The starting design is a helical minibinder of 70 residues, and it has no well-defined position on its target, a bacterial glyoxalase-like domain protein. All structures and binding effects here are model predictions, so experiments might tell a different story.

Target: MQTHYLEIVTPDVDATCSALERIHGTTFSDPQMELGDARIAEMSDGGTIGVRAPMHSAEEAVARPYVLVEDIDAAVEAAREAGGEIALPPMEIPGRGKCAIYLLGGNQFGLWQTLP

Starting design: MKEEFKKTLKEIVDLKRNGENAIDKIDDLIAFAEEKGYKEELREAVLEYSKENPEVAGGMVLNQILIYFL

In silico complex, binder last:
Amino acid sequence: MQTHYLEIVTPDVDATCSALERIHGTTFSDPQMELGDARIAEMSDGGTIGVRAPMHSAEEAVARPYVLVEDIDAAVEAAREAGGEIALPPMEIPGRGKCAIYLLGGNQFGLWQTLP
Amino acid sequence: MKEEFKKTLKEIVDLKRNGENAIDKIDDLIAFAEEKGYKEELREAVLEYSKENPEVAGGMVLNQILIYFL
């Protein structure tokens, strides 16, 4: 199991990025439009962390992991069978593949299928 | 009503493409759909718009509207 993308939603993007740069000795990019203007950094195990602002006033701050999967349709079905509720069906992220979100145990979980 | 929602979604995407703030427009859209009872129609419009416009940089932005309606 590999985290492909870790999405951090926060009203304080630049402050959060600066703190994480100091804590971990990393560097965050400029905003990436296809990731909701997230600023991103590579993680040492091959995953990516992204920090973005809420996209509407009701969006709460969250840390949402997206686990890498080979077949996102099969993974969504497995999540549903395990008792998860599908919040977001598989949808394209331009240039990066497909993502989905499910709810389980009071938390939000992501699934990510990269481009072929 | 779905076509009206898609017009608003296009405006939201255009704002984001121009680096402008879209939060107020998204909040107004959600509030309208809740007040008038069009939650499912808005959800369907977001899904259809994203399918029809997969190259649009706003695709991930619009997906967050869907989570709000869960």

Each step is compared with the working design, the best one so far, and its substitutions are carried forward only if they improve on it.

## Step 1: Leu70→Asp

The binder's last residue, Leu70, has no reliable partner. Does Leu70→Asp improve predicted binding? No, it is neither better nor worse. Trading a hydrophobic end for an acidic one leaves the binder's placement uncertain, and Leu70 stays.

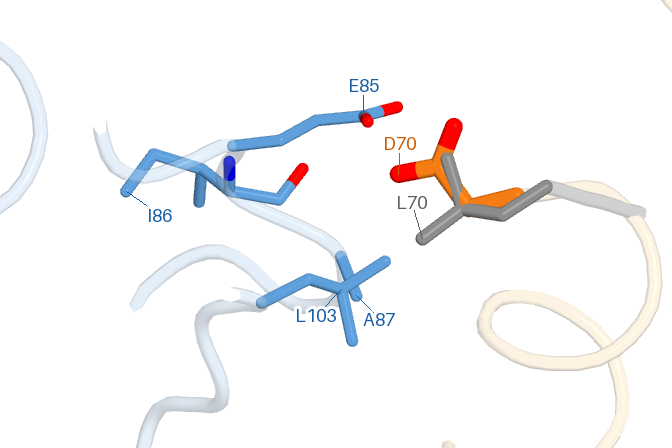
Leu70→Asp with target Glu85, Ile86, Ala87 and Leu103, showing the old side chain in gray, the new one in orange and target residues in blue. Dashes in these pictures mark polar contacts in a single prediction; the text follows the consensus of the predictions, so the two can differ.

## Step 2: Glu55→Leu

Binder Glu55 lies in a loop, also without a definite contact. What does Glu55→Leu do to predicted affinity? It leaves it about where it was. The added hydrophobic group does not settle the binder on the target, so Glu55 remains.

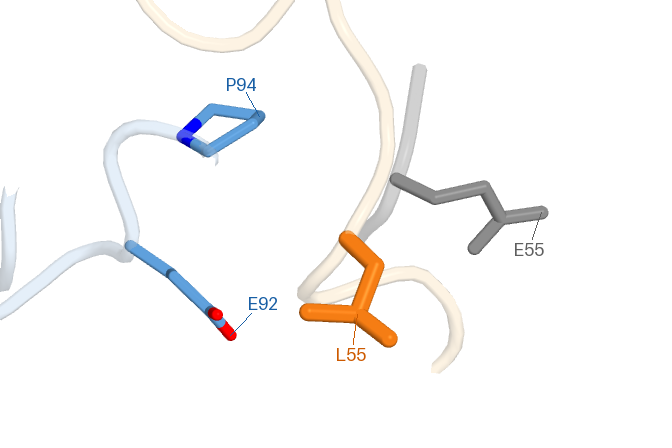
Glu55→Leu with target Glu92 and Pro94.

## Step 3: Val61→Ile

Val61 is in the binder's fourth helix, with no partner we can assign. Does Val61→Ile undermine the working design? No, modelled binding keeps pace. The isoleucine rests against target Met55, a reasonable hydrophobic pairing, but it brings no clear gain and is not kept.

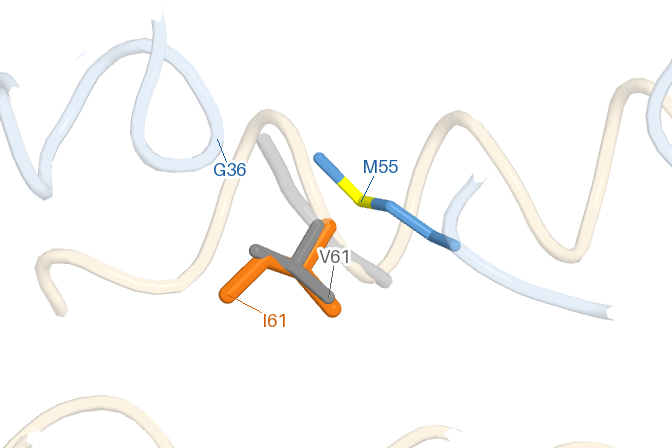
Val61→Ile with target Gly36 and Met55.

## Step 4: Gln64→Glu

Gln64, in the same helix, likewise has no dependable contacts. True or false: Gln64→Glu would favor predicted binding? True, and it enters the working design.

Binder Glu64 forms salt bridges with target Arg52 and Arg64 and lies against target Met55. The target's Glu7 and Glu59 are also close, but attraction to the arginines probably outweighs that repulsion and helps locate the binder.

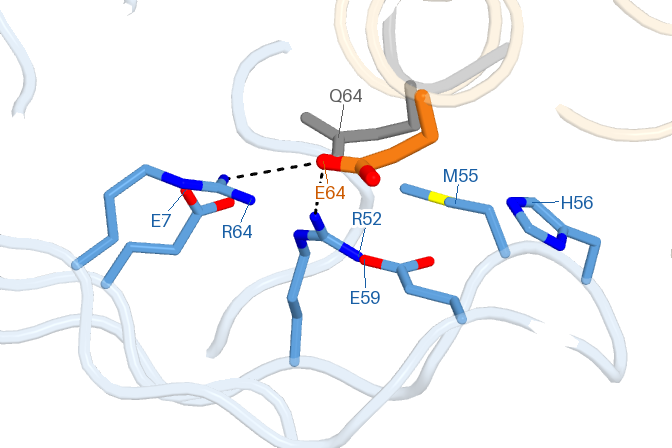
Gln64→Glu with target Glu7, Arg52, Met55, His56, Glu59 and Arg64.

## Step 5: Arg17→Lys/Ile67→Ala

Binder Arg17, in the first helix, touches target Met33, while Ile67, in the fourth, grazes target Arg64, Ala87 and Ile101. Is Arg17→Lys/Ile67→Ala predicted to bind more strongly or more weakly? More weakly, and neither substitution is kept.

The binder's placement becomes uncertain again. Shortening these side chains may remove useful packing, though we cannot tell which matters more.

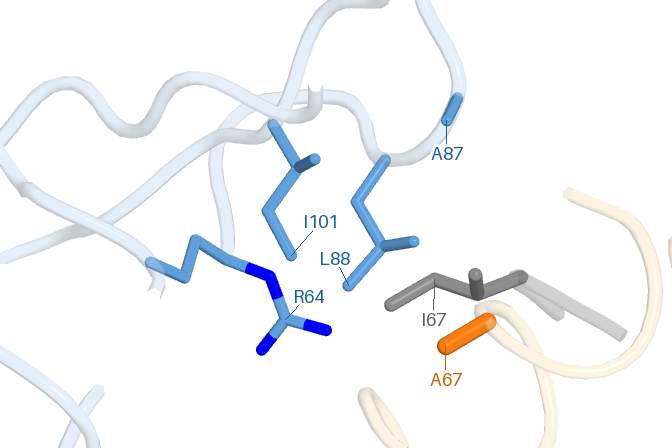
Ile67→Ala with target Arg64, Ala87, Leu88 and Ile101.

## Step 6: Leu70→His

In the working design, Leu70 now rests on target Glu85, Ala87 and Leu103. Does Leu70→His improve predicted binding? Yes, by a large margin, and it is carried forward.

Histidine keeps the same neighbors, and its polar ring may suit this mix of acidic and hydrophobic residues better than leucine does. Elsewhere, binder Asn63 and Leu66 gain contact with target Met91, and binder Ile67 with target Leu88, suggesting a better seated helix. Aspartate, also polar, did not help here, but it was tried before the binder had a settled position.

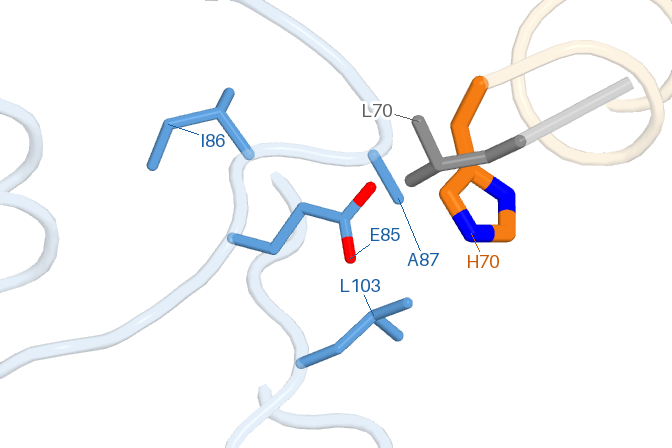
Leu70→His with target Glu85, Ile86, Ala87 and Leu103.

## Step 7: Gly58→Gln/Ile67→Phe

The binder's loop residue Gly58 makes no lasting contact, and its Ile67 lies against target Leu88 and Ile101. What does Gly58→Gln/Ile67→Phe do to computed affinity? It raises it, and both substitutions are kept.

Gln58 only brushes target Glu92, whereas Phe67 spreads over target Ala87, Ile101, Leu103 and Gln108. Binder Gly59 gains a backbone hydrogen bond with target Gly36. Binder Glu64 gains a hydrogen bond to target His56, while leaving target Glu7 and losing its salt bridge to target Arg52. An aromatic ring plausibly suits the largely hydrophobic patch, but neither substitution can be credited alone.

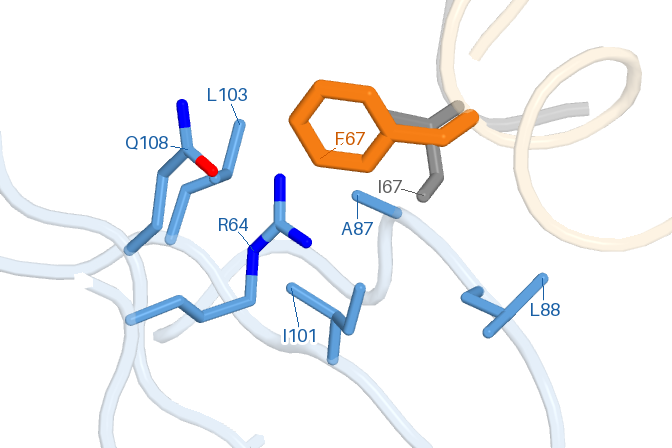
Ile67→Phe with target Arg64, Ala87, Leu88, Ile101, Leu103 and Gln108.

## Step 8: Asn63→Tyr

Asn63, in the binder's fourth helix, touches target Leu88 and Met91. Does Asn63→Tyr undermine what the working design does well? Yes, predicted binding falls, so Asn63 stays.

Tyrosine keeps those partners, reaches target Ile93 and hydrogen bonds to the backbone of target Glu92. However, binder Met60 loses target Ile93, and binder Gly59 loses its backbone bond. The bulky ring seems to gain contacts at its neighbors' expense.

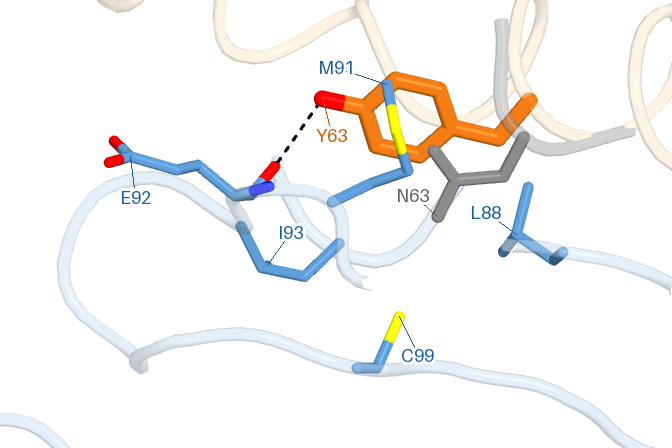
Asn63→Tyr with target Leu88, Met91, Glu92, Ile93 and Cys99.

## Step 9: Pro54→His

The binder's loop residue Pro54 scarcely reaches target Glu92 and Pro94. True or false: Pro54→His would favor modelled binding? True, and it joins the working design.

His54 lies against target Glu92 and hydrogen bonds to it, which proline's side chain cannot do. That bond, perhaps with a less constrained loop, may explain the gain. Binder Val56 also picks up target Met33 and Glu34, and binder Ile26 picks up target Met55, although binder Gly59 loses its backbone bond and Phe67 leaves target Leu103.

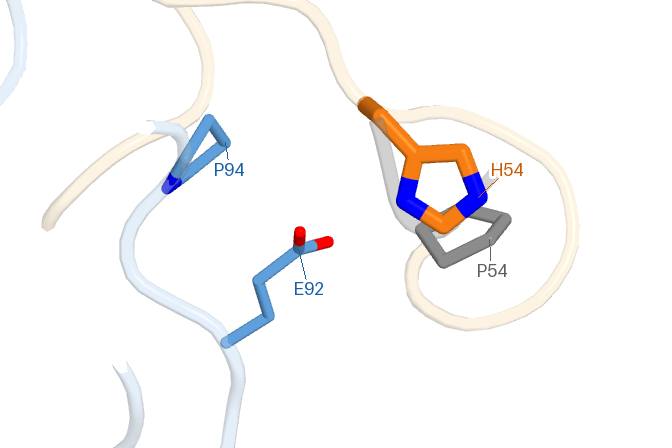
Pro54→His with target Glu92 and Pro94.

## Step 10: Ile30→Lys

Ile30, in the binder's second helix, leans on target His56. Should we expect Ile30→Lys to bind more strongly or more weakly? More weakly, by prediction, and it is dropped.

Lysine keeps the contact and adds a hydrogen bond, but binder Ile26 loses target Met55 and binder Gln58 loses target Pro94. The new bond apparently does not repay the disturbed packing.

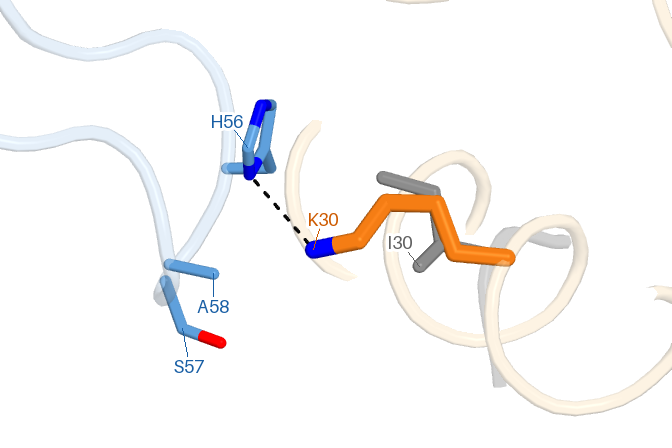
Ile30→Lys with target His56, Ser57 and Ala58.

## Step 11: Glu55→His

Binder Glu55 now just skims target Pro94. Is Glu55→His an improvement in predicted binding? No, it is a large regression, and Glu55 stays.

His55 finds no steady partner. Binder His54 loses its hydrogen bond to target Glu92, and binder Val56 comes away from target Met33 and Glu34. Glutamate may support the loop's bound arrangement, a role that could have gone unseen when leucine was tried in the unsettled starting design.

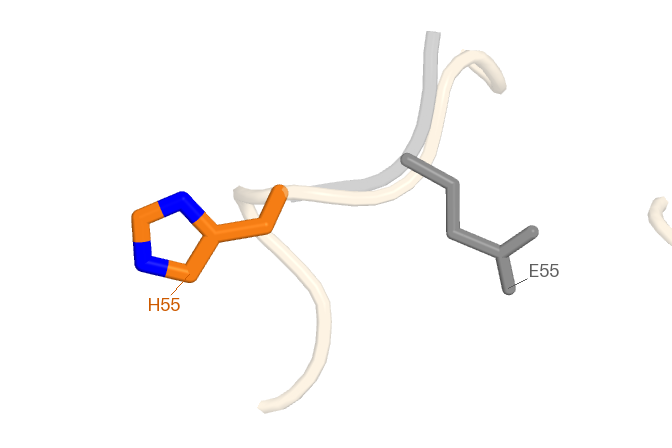
Glu55→His, with no target residue near enough to be drawn.

## Step 12: Val56→Glu

Next along the binder's loop, Val56 sits against target Met33 and Glu34. What does Val56→Glu do to predicted affinity? It reduces it sharply and is not kept.

Glu56 holds no lasting contact, binder His54 loses its hydrogen bond, and binder Gln58 leaves target Pro94. An acid beside target Glu34 is probably repelled, dislodging the loop.

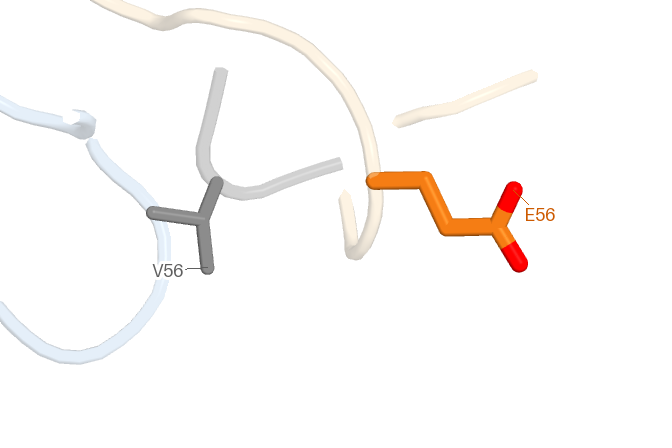
Val56→Glu, with the old binder laid onto the new pose and no target residue near enough to be drawn.

## Step 13: Leu62→Glu

Leu62, in the binder's fourth helix, makes only glancing contact with target Met91. Does Leu62→Glu undermine the working design? Yes, computed binding weakens, so leucine remains.

Glutamate touches the same residue just as lightly, so the direct contact explains little. The effect may be indirect, since binder His54, Gln58 and Leu66 lose packing against target Glu92, Pro94 and Pro89, respectively.

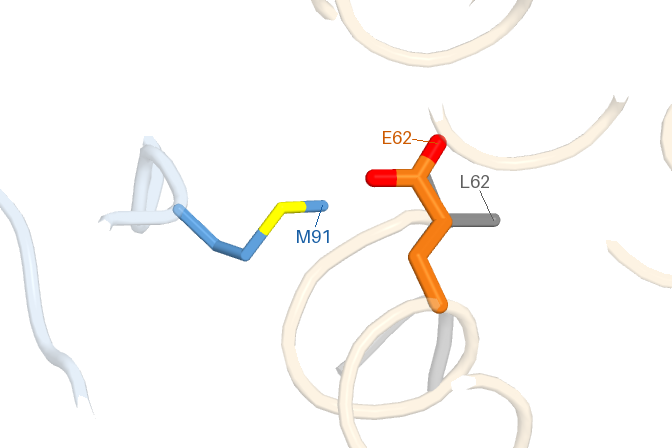
Leu62→Glu with target Met91.

## Step 14: Ile26→Leu/Ala57→Ile

Ile26, in the binder's second helix, touches target Met55 and His56, and its loop residue Ala57 touches target Met33. True or false: Ile26→Leu/Ala57→Ile would favor binding? False; the pair is predicted to disfavor it and is dropped.

Both positions keep their partners, but binder Ile23 loses target His56 and binder Val56 loses target Glu34. Altered shape or added bulk may shift these neighbors, and either substitution could be responsible.

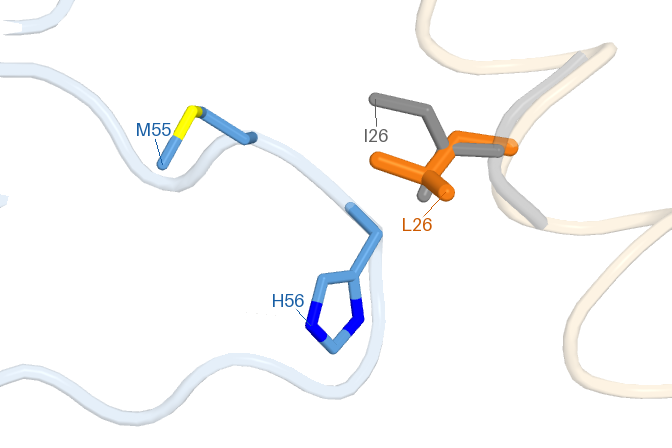
Ile26→Leu with target Met55 and His56.

## Step 15: Val56→Ala

Return to binder Val56, resting on target Met33 and Glu34. Is the Val56→Ala variant a stronger or weaker binder? Neither; it is predicted to be about on par, so valine stays.

Alanine keeps the same partners. This suggests that glutamate's trouble here came from its charge or length more than from the loss of valine.

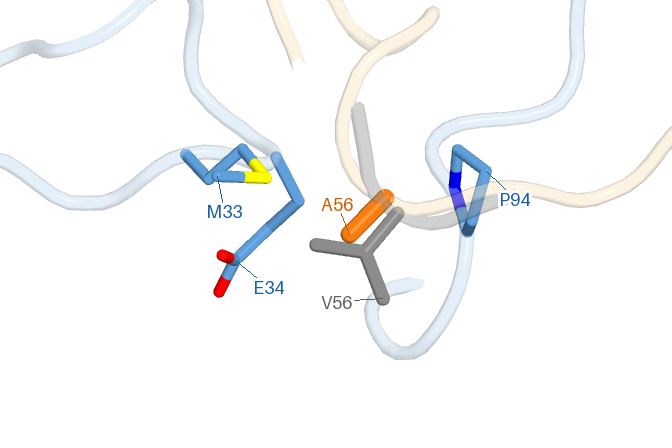
Val56→Ala with target Met33, Glu34 and Pro94.

## Step 16: Ile23→Val/His70→Val

Ile23, in the binder's second helix, contacts target His56, and its terminal His70 contacts target Ala87 and Leu103. Does Ile23→Val/His70→Val improve modelled binding? No, it is a large regression, and both are discarded.

Val23 touches target Met55 instead, Val70 keeps only target Ala87, and binder Ile26, Gln58 and Glu64 lose some packing. Valine may be too short at either site. The earlier gain from His70 makes its removal a suspect, but this pair does not isolate it.

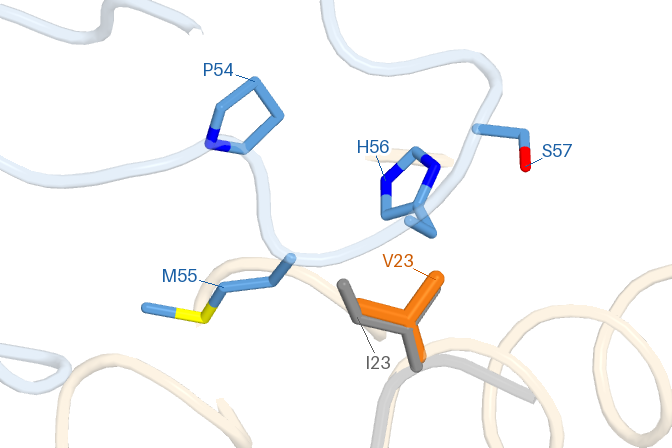
Ile23→Val with target Pro54, Met55, His56 and Ser57.

## The resulting design

The best design carries Pro54→His/Gly58→Gln/Gln64→Glu/Ile67→Phe/Leu70→His. It is predicted to bind far better than the start, with a confidently modelled interface.

Final design: MKEEFKKTLKEIVDLKRNGENAIDKIDDLIAFAEEKGYKEELREAVLEYSKENHEVAQGMVLNEILFYFH

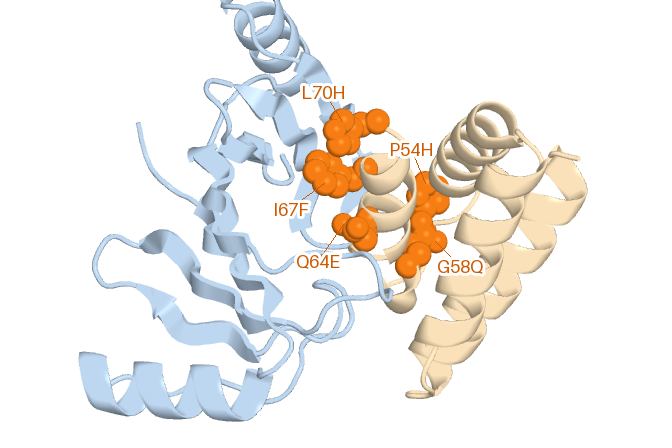
The whole final complex, with the target pale blue, the binder pale orange and side chains that differ from the start as orange spheres.

## What does this target want?

The predictions favor a binder whose fourth helix and adjoining residues cover the target's hydrophobic strands. Binder Met60 meets target Leu35, Ile93 and Trp112; binder Leu66 meets target Leu88, Pro89 and Met91; and binder Phe67, introduced together with Gln58, meets target Ala87 and Ile101. Histidine is favored at binder position 70, and an acid at 64, which first pairs with target arginines and finally hydrogen bonds to target His56.

In the binder's loop, they favor a hydrogen-bonding histidine at 54 facing target Glu92, glutamate retained at 55, and a small nonpolar residue at 56. Binder isoleucines 23, 26 and 30 gather around target His56. Binder Lys16 forms a salt bridge with target Asp37 and binder Asp27 hydrogen bonds to target Ser57, though these, like Met60 and Leu66, were never varied.

The predictions disfavor glutamate at binder positions 56 and 62, lysine at 30, histidine at 55 and bulky tyrosine at 63. On this surface, a new contact appears to help only when enough of the surrounding packing survives it.